# Side-chain changes in a minibinder against a CSD domain-containing protein

The starting design was a helical minibinder of 92 residues, set against the strands of a CSD (cold-shock domain) containing protein. All structures and binding outcomes here are computational estimates, and none was measured experimentally.

Target sequence: MRLGTVKSYDPQSGHGHITPSDGGRELNVFAHGVLDEIHPNSIVQFDIEFTKQGVEAVQVKLLSS

Starting binder sequence: SPAVDELTRQVEALRKFVEELKGQPDPSLKDLLRAFRMATDARKALRAIVAAMEANGDDDKATKKLLRRFRKYLADASDWLEDAISEFLANN

This is the structural model for those sequences.
């Protein structure tokens, strides 16, 4: 389990980015990986999934908005 | 520098608050997340100062050394906060 902040999320396209708490590279996040309503600056917990298209954040849950 | 002075105040406030949380047997999720947001804000401010120094060609050694110390502390504090929040969520 990782922590981060939502940099961006467009609910219409279902795509956004999460900044990990460790200052690492931003991760893509997609609607299928989001479990709660999230907005820019939301604090979230998430897992990292390795896919054929790359690395993405999944199981994204809201901790604070 | 006003920006460095403000970052110094932010880091000092965070350090004090984190030490208070470390002294509690069961710190609240609300307090842990508040400290996490303080650390995130301080890291954003630090990045802005570094970018401004690069844009202006400011190479002051004392400032760069202080910013390296703050970056290390903020990383260590963020690691502790992540572990503490993770432990809270696992137990609740």

Helices 2 and 3 of the binder faced the target. On helix 2, L33 lay against target I43 and L63, and F36 covered target L3, S21 and I43. Binder R37 rested on target I43 and hydrogen-bonded to the backbone of N41, while binder R43 bonded to the backbone of target S21. On helix 3, E82 leaned on target L3 and hydrogen-bonded to its backbone and to S21. Binder I85 also met target L3, and binder L89 reached target M1 and L63.

## Trial 1

R37I+E82L+S86L was predicted to be strongly deleterious relative to the starting design. Aliphatic side chains could not supply the hydrogen bonds that binder R37 and E82 had made to target N41, L3 and S21, whereas S86 had only grazed target M1. The variant could not be placed reliably, so the loss of those bonds is an inferred cause.

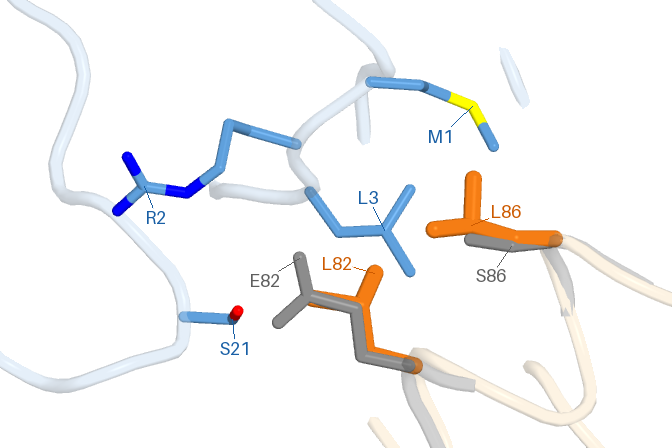
E82L and S86L overlaid on the earlier pose, with old side chains gray, new ones orange, and target M1, R2, L3 and S21 blue. Throughout, dashed lines are the polar contacts of just the one model drawn; a bond that most other predictions lack is treated as absent in the text.

## Trial 2

With F36Q+E82Q, predicted affinity fell sharply, and no dependable binding mode emerged. Glutamine at binder position 36 removed the ring that had spanned target L3 and I43. At position 82 it kept roughly the shape of glutamate but lost the charge and swapped an acceptor oxygen for a donor group. Either change could have undermined the interface.

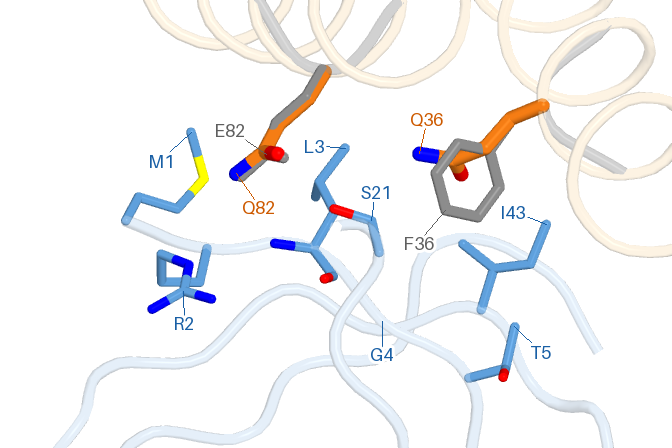
F36Q and E82Q on the earlier pose, near target L3, S21 and I43.

## Trial 3

R37E+S86R gave a much poorer predicted binder, whose position on the target was uncertain. Glutamate reversed the charge of binder R37 and could not donate a hydrogen bond to the backbone of target N41. That is a plausible cause, although the bulky arginine introduced beside target M1 may also have contributed.

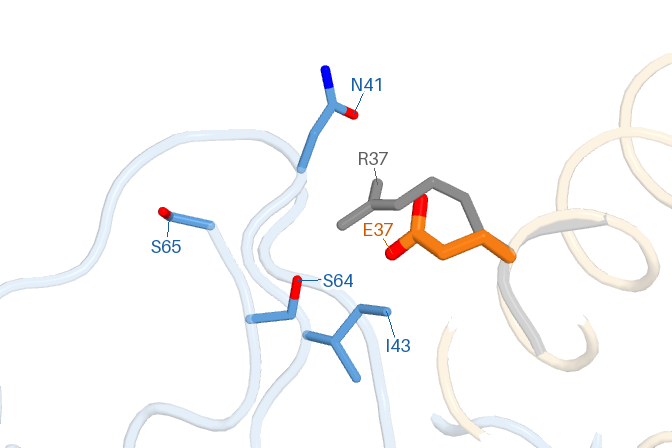
R37E on the earlier pose, with target N41, I43, S64 and S65.

## Trial 4

R37K+E82L was expected to hurt, and the starting design remained the best design so far. Lysine kept the positive charge at binder position 37 but lacked arginine's reach and flat guanidinium group, while leucine removed the carboxylate that had bonded to target L3 and S21. Without a trustworthy model of the complex, it was unclear whether lysine could still reach target N41.

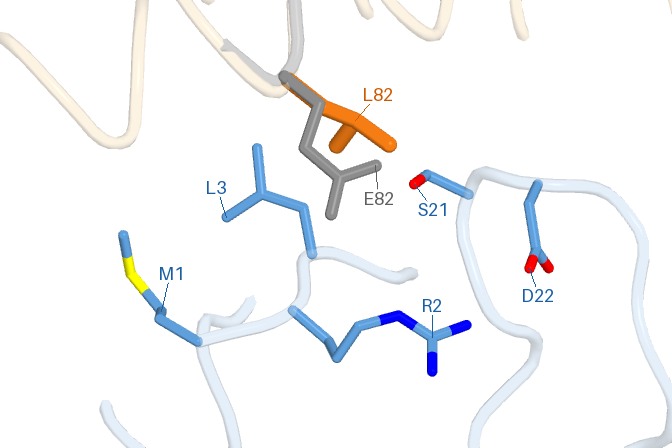
E82L superimposed on the earlier pose, beside target R2, L3 and S21.

## Trial 5

R43Q+A51E+M53R was predicted to be beneficial and became the best design so far. Binder R43 had bonded to the backbone of target S21, whereas Q43 only brushed that residue here. Positions 51 and 53 had no lasting target contact before or after. The contacts do not explain the gain, and no single change can take the credit.

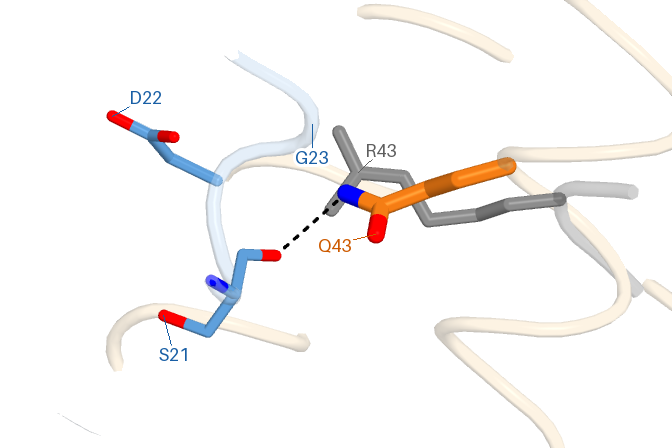
R43Q beside target S21, D22 and G23.

## Trial 6

Adding F36Y+R47V+S78R lowered predicted affinity greatly and left the docking unresolved. Binder F36 had been lying across target L3, G4, S21 and I43, where a tyrosine hydroxyl might have been buried without a partner. Arginine at binder position 78 might have crowded target S21, which the serine had just touched. R47 had no steady contact at this stage, but its loss cannot be ruled out as a cause.

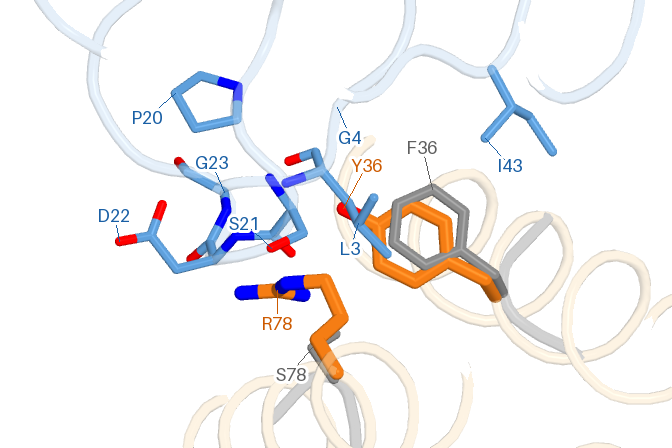
F36Y and S78R on the earlier pose, near target L3, G4, S21, D22 and I43.

## Trial 7

L33F+R37Y was expected to hurt badly. Binder L33 and R37 had shared the surface of target I43, and rigid aromatic rings may have fitted there less well than these more pliable side chains. Tyrosine was also unlikely to reproduce arginine's bond to the target N41 backbone. No credible placement was found, so both ideas remain inferences.

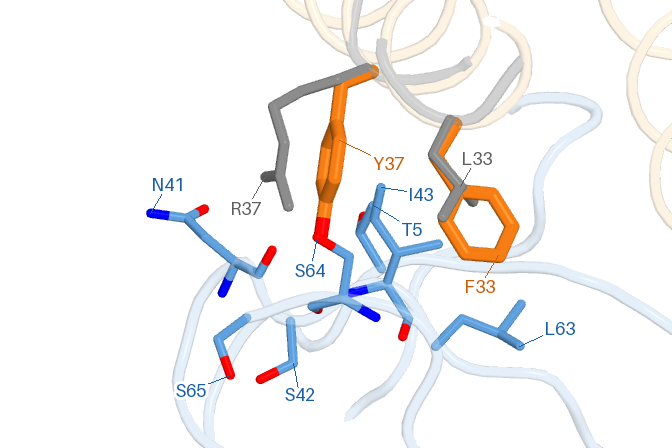
L33F and R37Y overlaid on the earlier pose, around target N41, I43 and L63.

## Trial 8

E82Y+I85M made a far poorer predicted binder, with no well-defined orientation on the target. Both binder residues had sat against target L3. Methionine kept position 85 hydrophobic, but tyrosine put a large ring in place of a hydrogen-bonded carboxylate. E82Y therefore seems the likelier cause, though the changes were not separated.

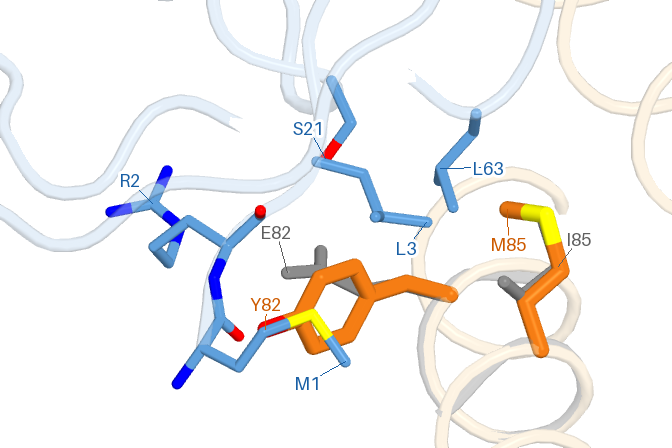
E82Y and I85M on the earlier pose, with target M1, L3, S21 and L63.

## Trial 9

With S78A+F88Y, predicted affinity rose, and both changes were carried forward. Binder A78 settled against target S21, which serine had only skimmed, while position 88 stayed off the interface. Binder E82 gained packing against target R2 but lost its bond to the L3 backbone. Alanine may have helped by offering a small, helix-favoring side chain where the two proteins came close.

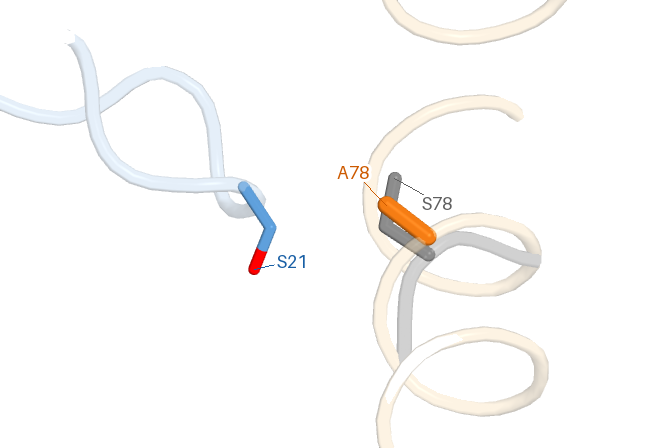
S78A next to target S21.

## Trial 10

R37P+S86Q was predicted to be highly deleterious and yielded no convincing complex. In the best design so far, binder R37 lay on target I43 and bonded to the backbones of N41 and S65. Proline could not make those bonds and probably distorted helix 2 as well. The change at binder S86, at the fringe near target M1, seems less likely to have mattered.

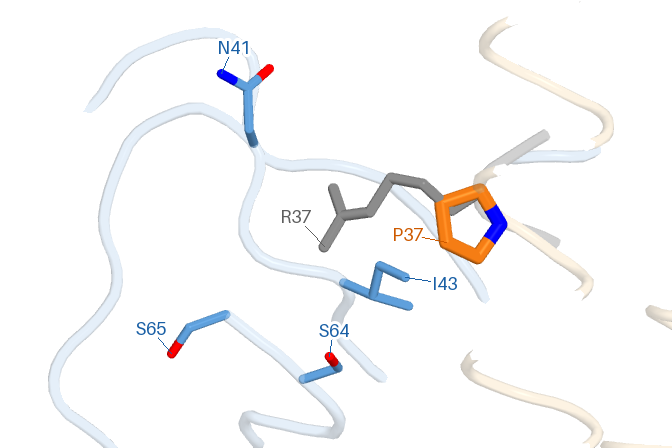
R37P with target N41, I43, S64 and S65.

## Trial 11

Predicted affinity fell with D26N+L66K+A78S, and the variant was set aside. Restoring serine at binder position 78 reduced the packing on target S21 to a glancing touch. Binder F36 also lost contact with target G4, E82 lost contact with target R2, and Q43 lost a bond it had by then formed to the target S21 backbone. Positions 26 and 66 remained outside the interface, so this result and trial 9 both point toward alanine at 78, although neither isolated it.

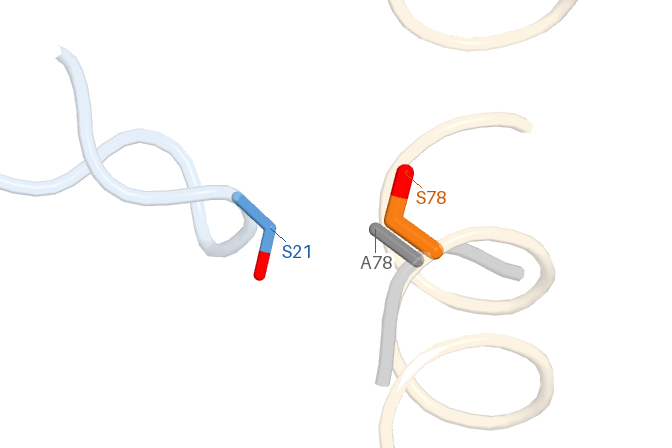
A78S next to target S21.

## Trial 12

V18I+T40A produced a better predicted binder and became the best design so far. Binder T40 had packed against target T5, which the smaller alanine scarcely reached, and position 18 on helix 1 had no steady target contact in either form. Meanwhile, binder E82 regained its bond to the target L3 backbone. Trimming position 40 may have let the helices seat differently, or I18 may have adjusted the binder's own packing.

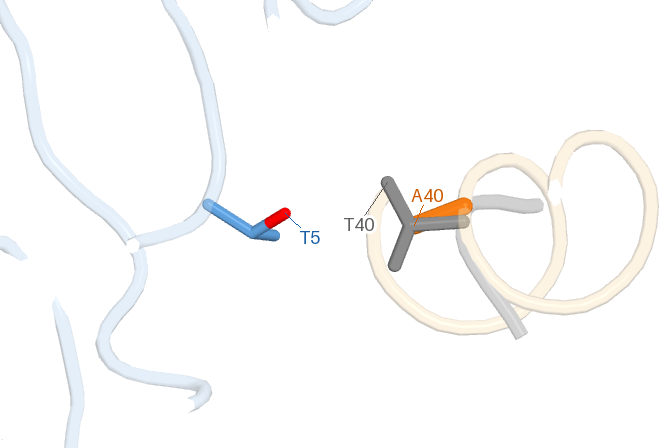
T40A beside target T5.

## Trial 13

K16A+A39N caused a steep fall in predicted affinity, and the binder no longer docked convincingly. Neither original residue had held a steady contact with the target, so the contacts offer no explanation. Asparagine is a much weaker helix former than alanine, and at position 39 it may have disturbed the stretch of helix 2 carrying F36 and R37.

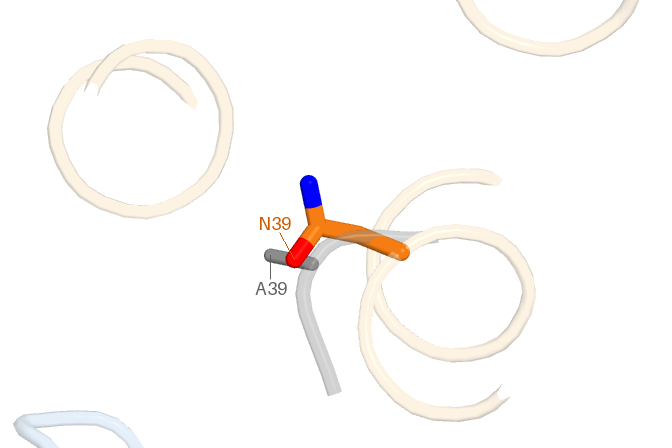
A39N, with no target residue close enough to be drawn.

## Trial 14

A48E+V50E was predicted to be neutral and was not kept. Neither of these helix 2 positions engaged the target before or after the change. The added negative charge was apparently tolerated but found no partner across the interface.

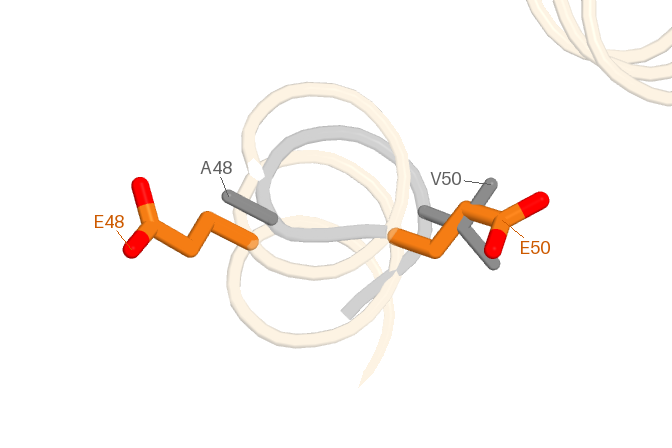
A48E and V50E, with no target residue near enough to show.

## Trial 15

E12D+L14A+D79P was expected to help, and all three changes were carried forward. None of these positions made a persistent target contact in either form, but the neighboring binder residue A78 gained packing against target D22. Proline at 79 might have bent helix 3 toward that loop. This is tentative, since proline usually destabilizes a helix and the helix 1 changes came with it.

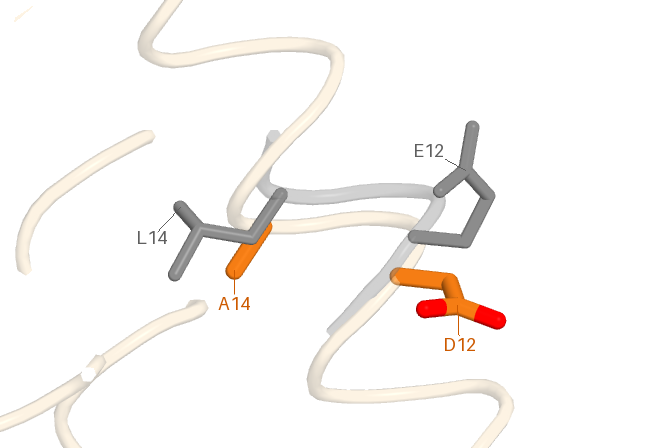
E12D and L14A, with no target residue within drawing distance.

## Trial 16

K16A+A48E+K65R left predicted affinity about the same, so the best design so far stood. All three binder positions lacked steady target contacts before and after. The tolerance of K16A here suggests that A39N was the damaging change in trial 13, although the surrounding sequence differed.

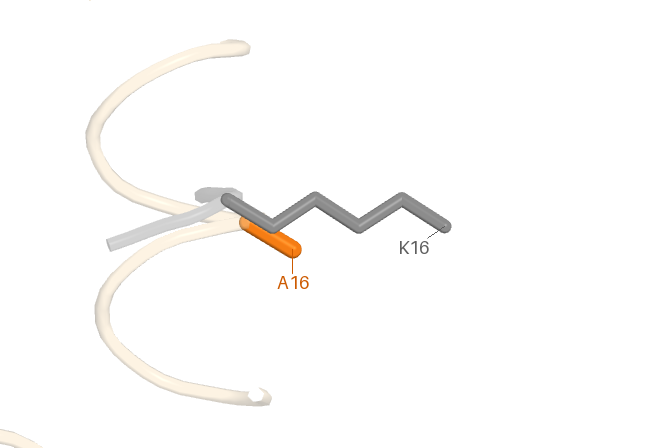
K16A, with no target residue close enough to appear.

## The final design

The overall best design came from trial 15 and carried E12D+L14A+V18I+T40A+R43Q+A51E+M53R+S78A+D79P+F88Y. It was a far better predicted binder than the starting design, and its interface was modelled with confidence.

Final binder sequence: SPAVDELTRQVDAARKFIEELKGQPDPSLKDLLRAFRMAADAQKALRAIVEAREANGDDDKATKKLLRRFRKYLADAAPWLEDAISEYLANN

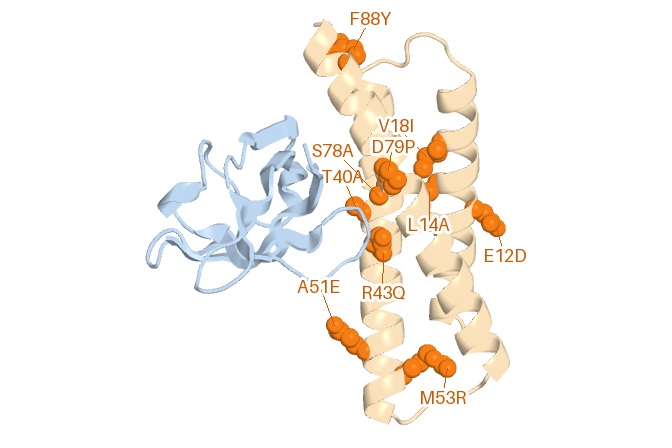
The final complex, with the target pale blue, the binder pale orange and side chains that differ from the start as orange spheres.

## What this target wants from a binder

The predictions favored a hydrophobic center over target L3 and I43. In the final design, binder F36 spread across target L3, G4, T5, S21 and I43, flanked by binder L33 on target I43 and binder I85 on target L3. A plain aromatic ring between aliphatic side chains appeared to suit this surface.

Around that center, the predictions favored polar side chains able to bond to the target's backbone. Binder R37 lay on target I43 and reached the backbones of N41 and S65. Binder E82 bonded to the target L3 backbone and to S21, and formed a salt bridge with target R2. Along the target loop, binder Q43 bonded to the backbone of S21 and binder R47 to those of G23 and G24, while the small binder A78 fitted against S21 and D22.

The predictions argue against replacing binder F36, R37 or E82, even conservatively: every variant that did so fared worse, though always alongside other changes. A bulky residue at 78 and asparagine at 39 are also suspect. Predicted gains came with the central residues intact, from combinations that included smaller side chains at rim positions 40, 43 and 78, or changes away from the interface whose effects the contacts did not fully explain.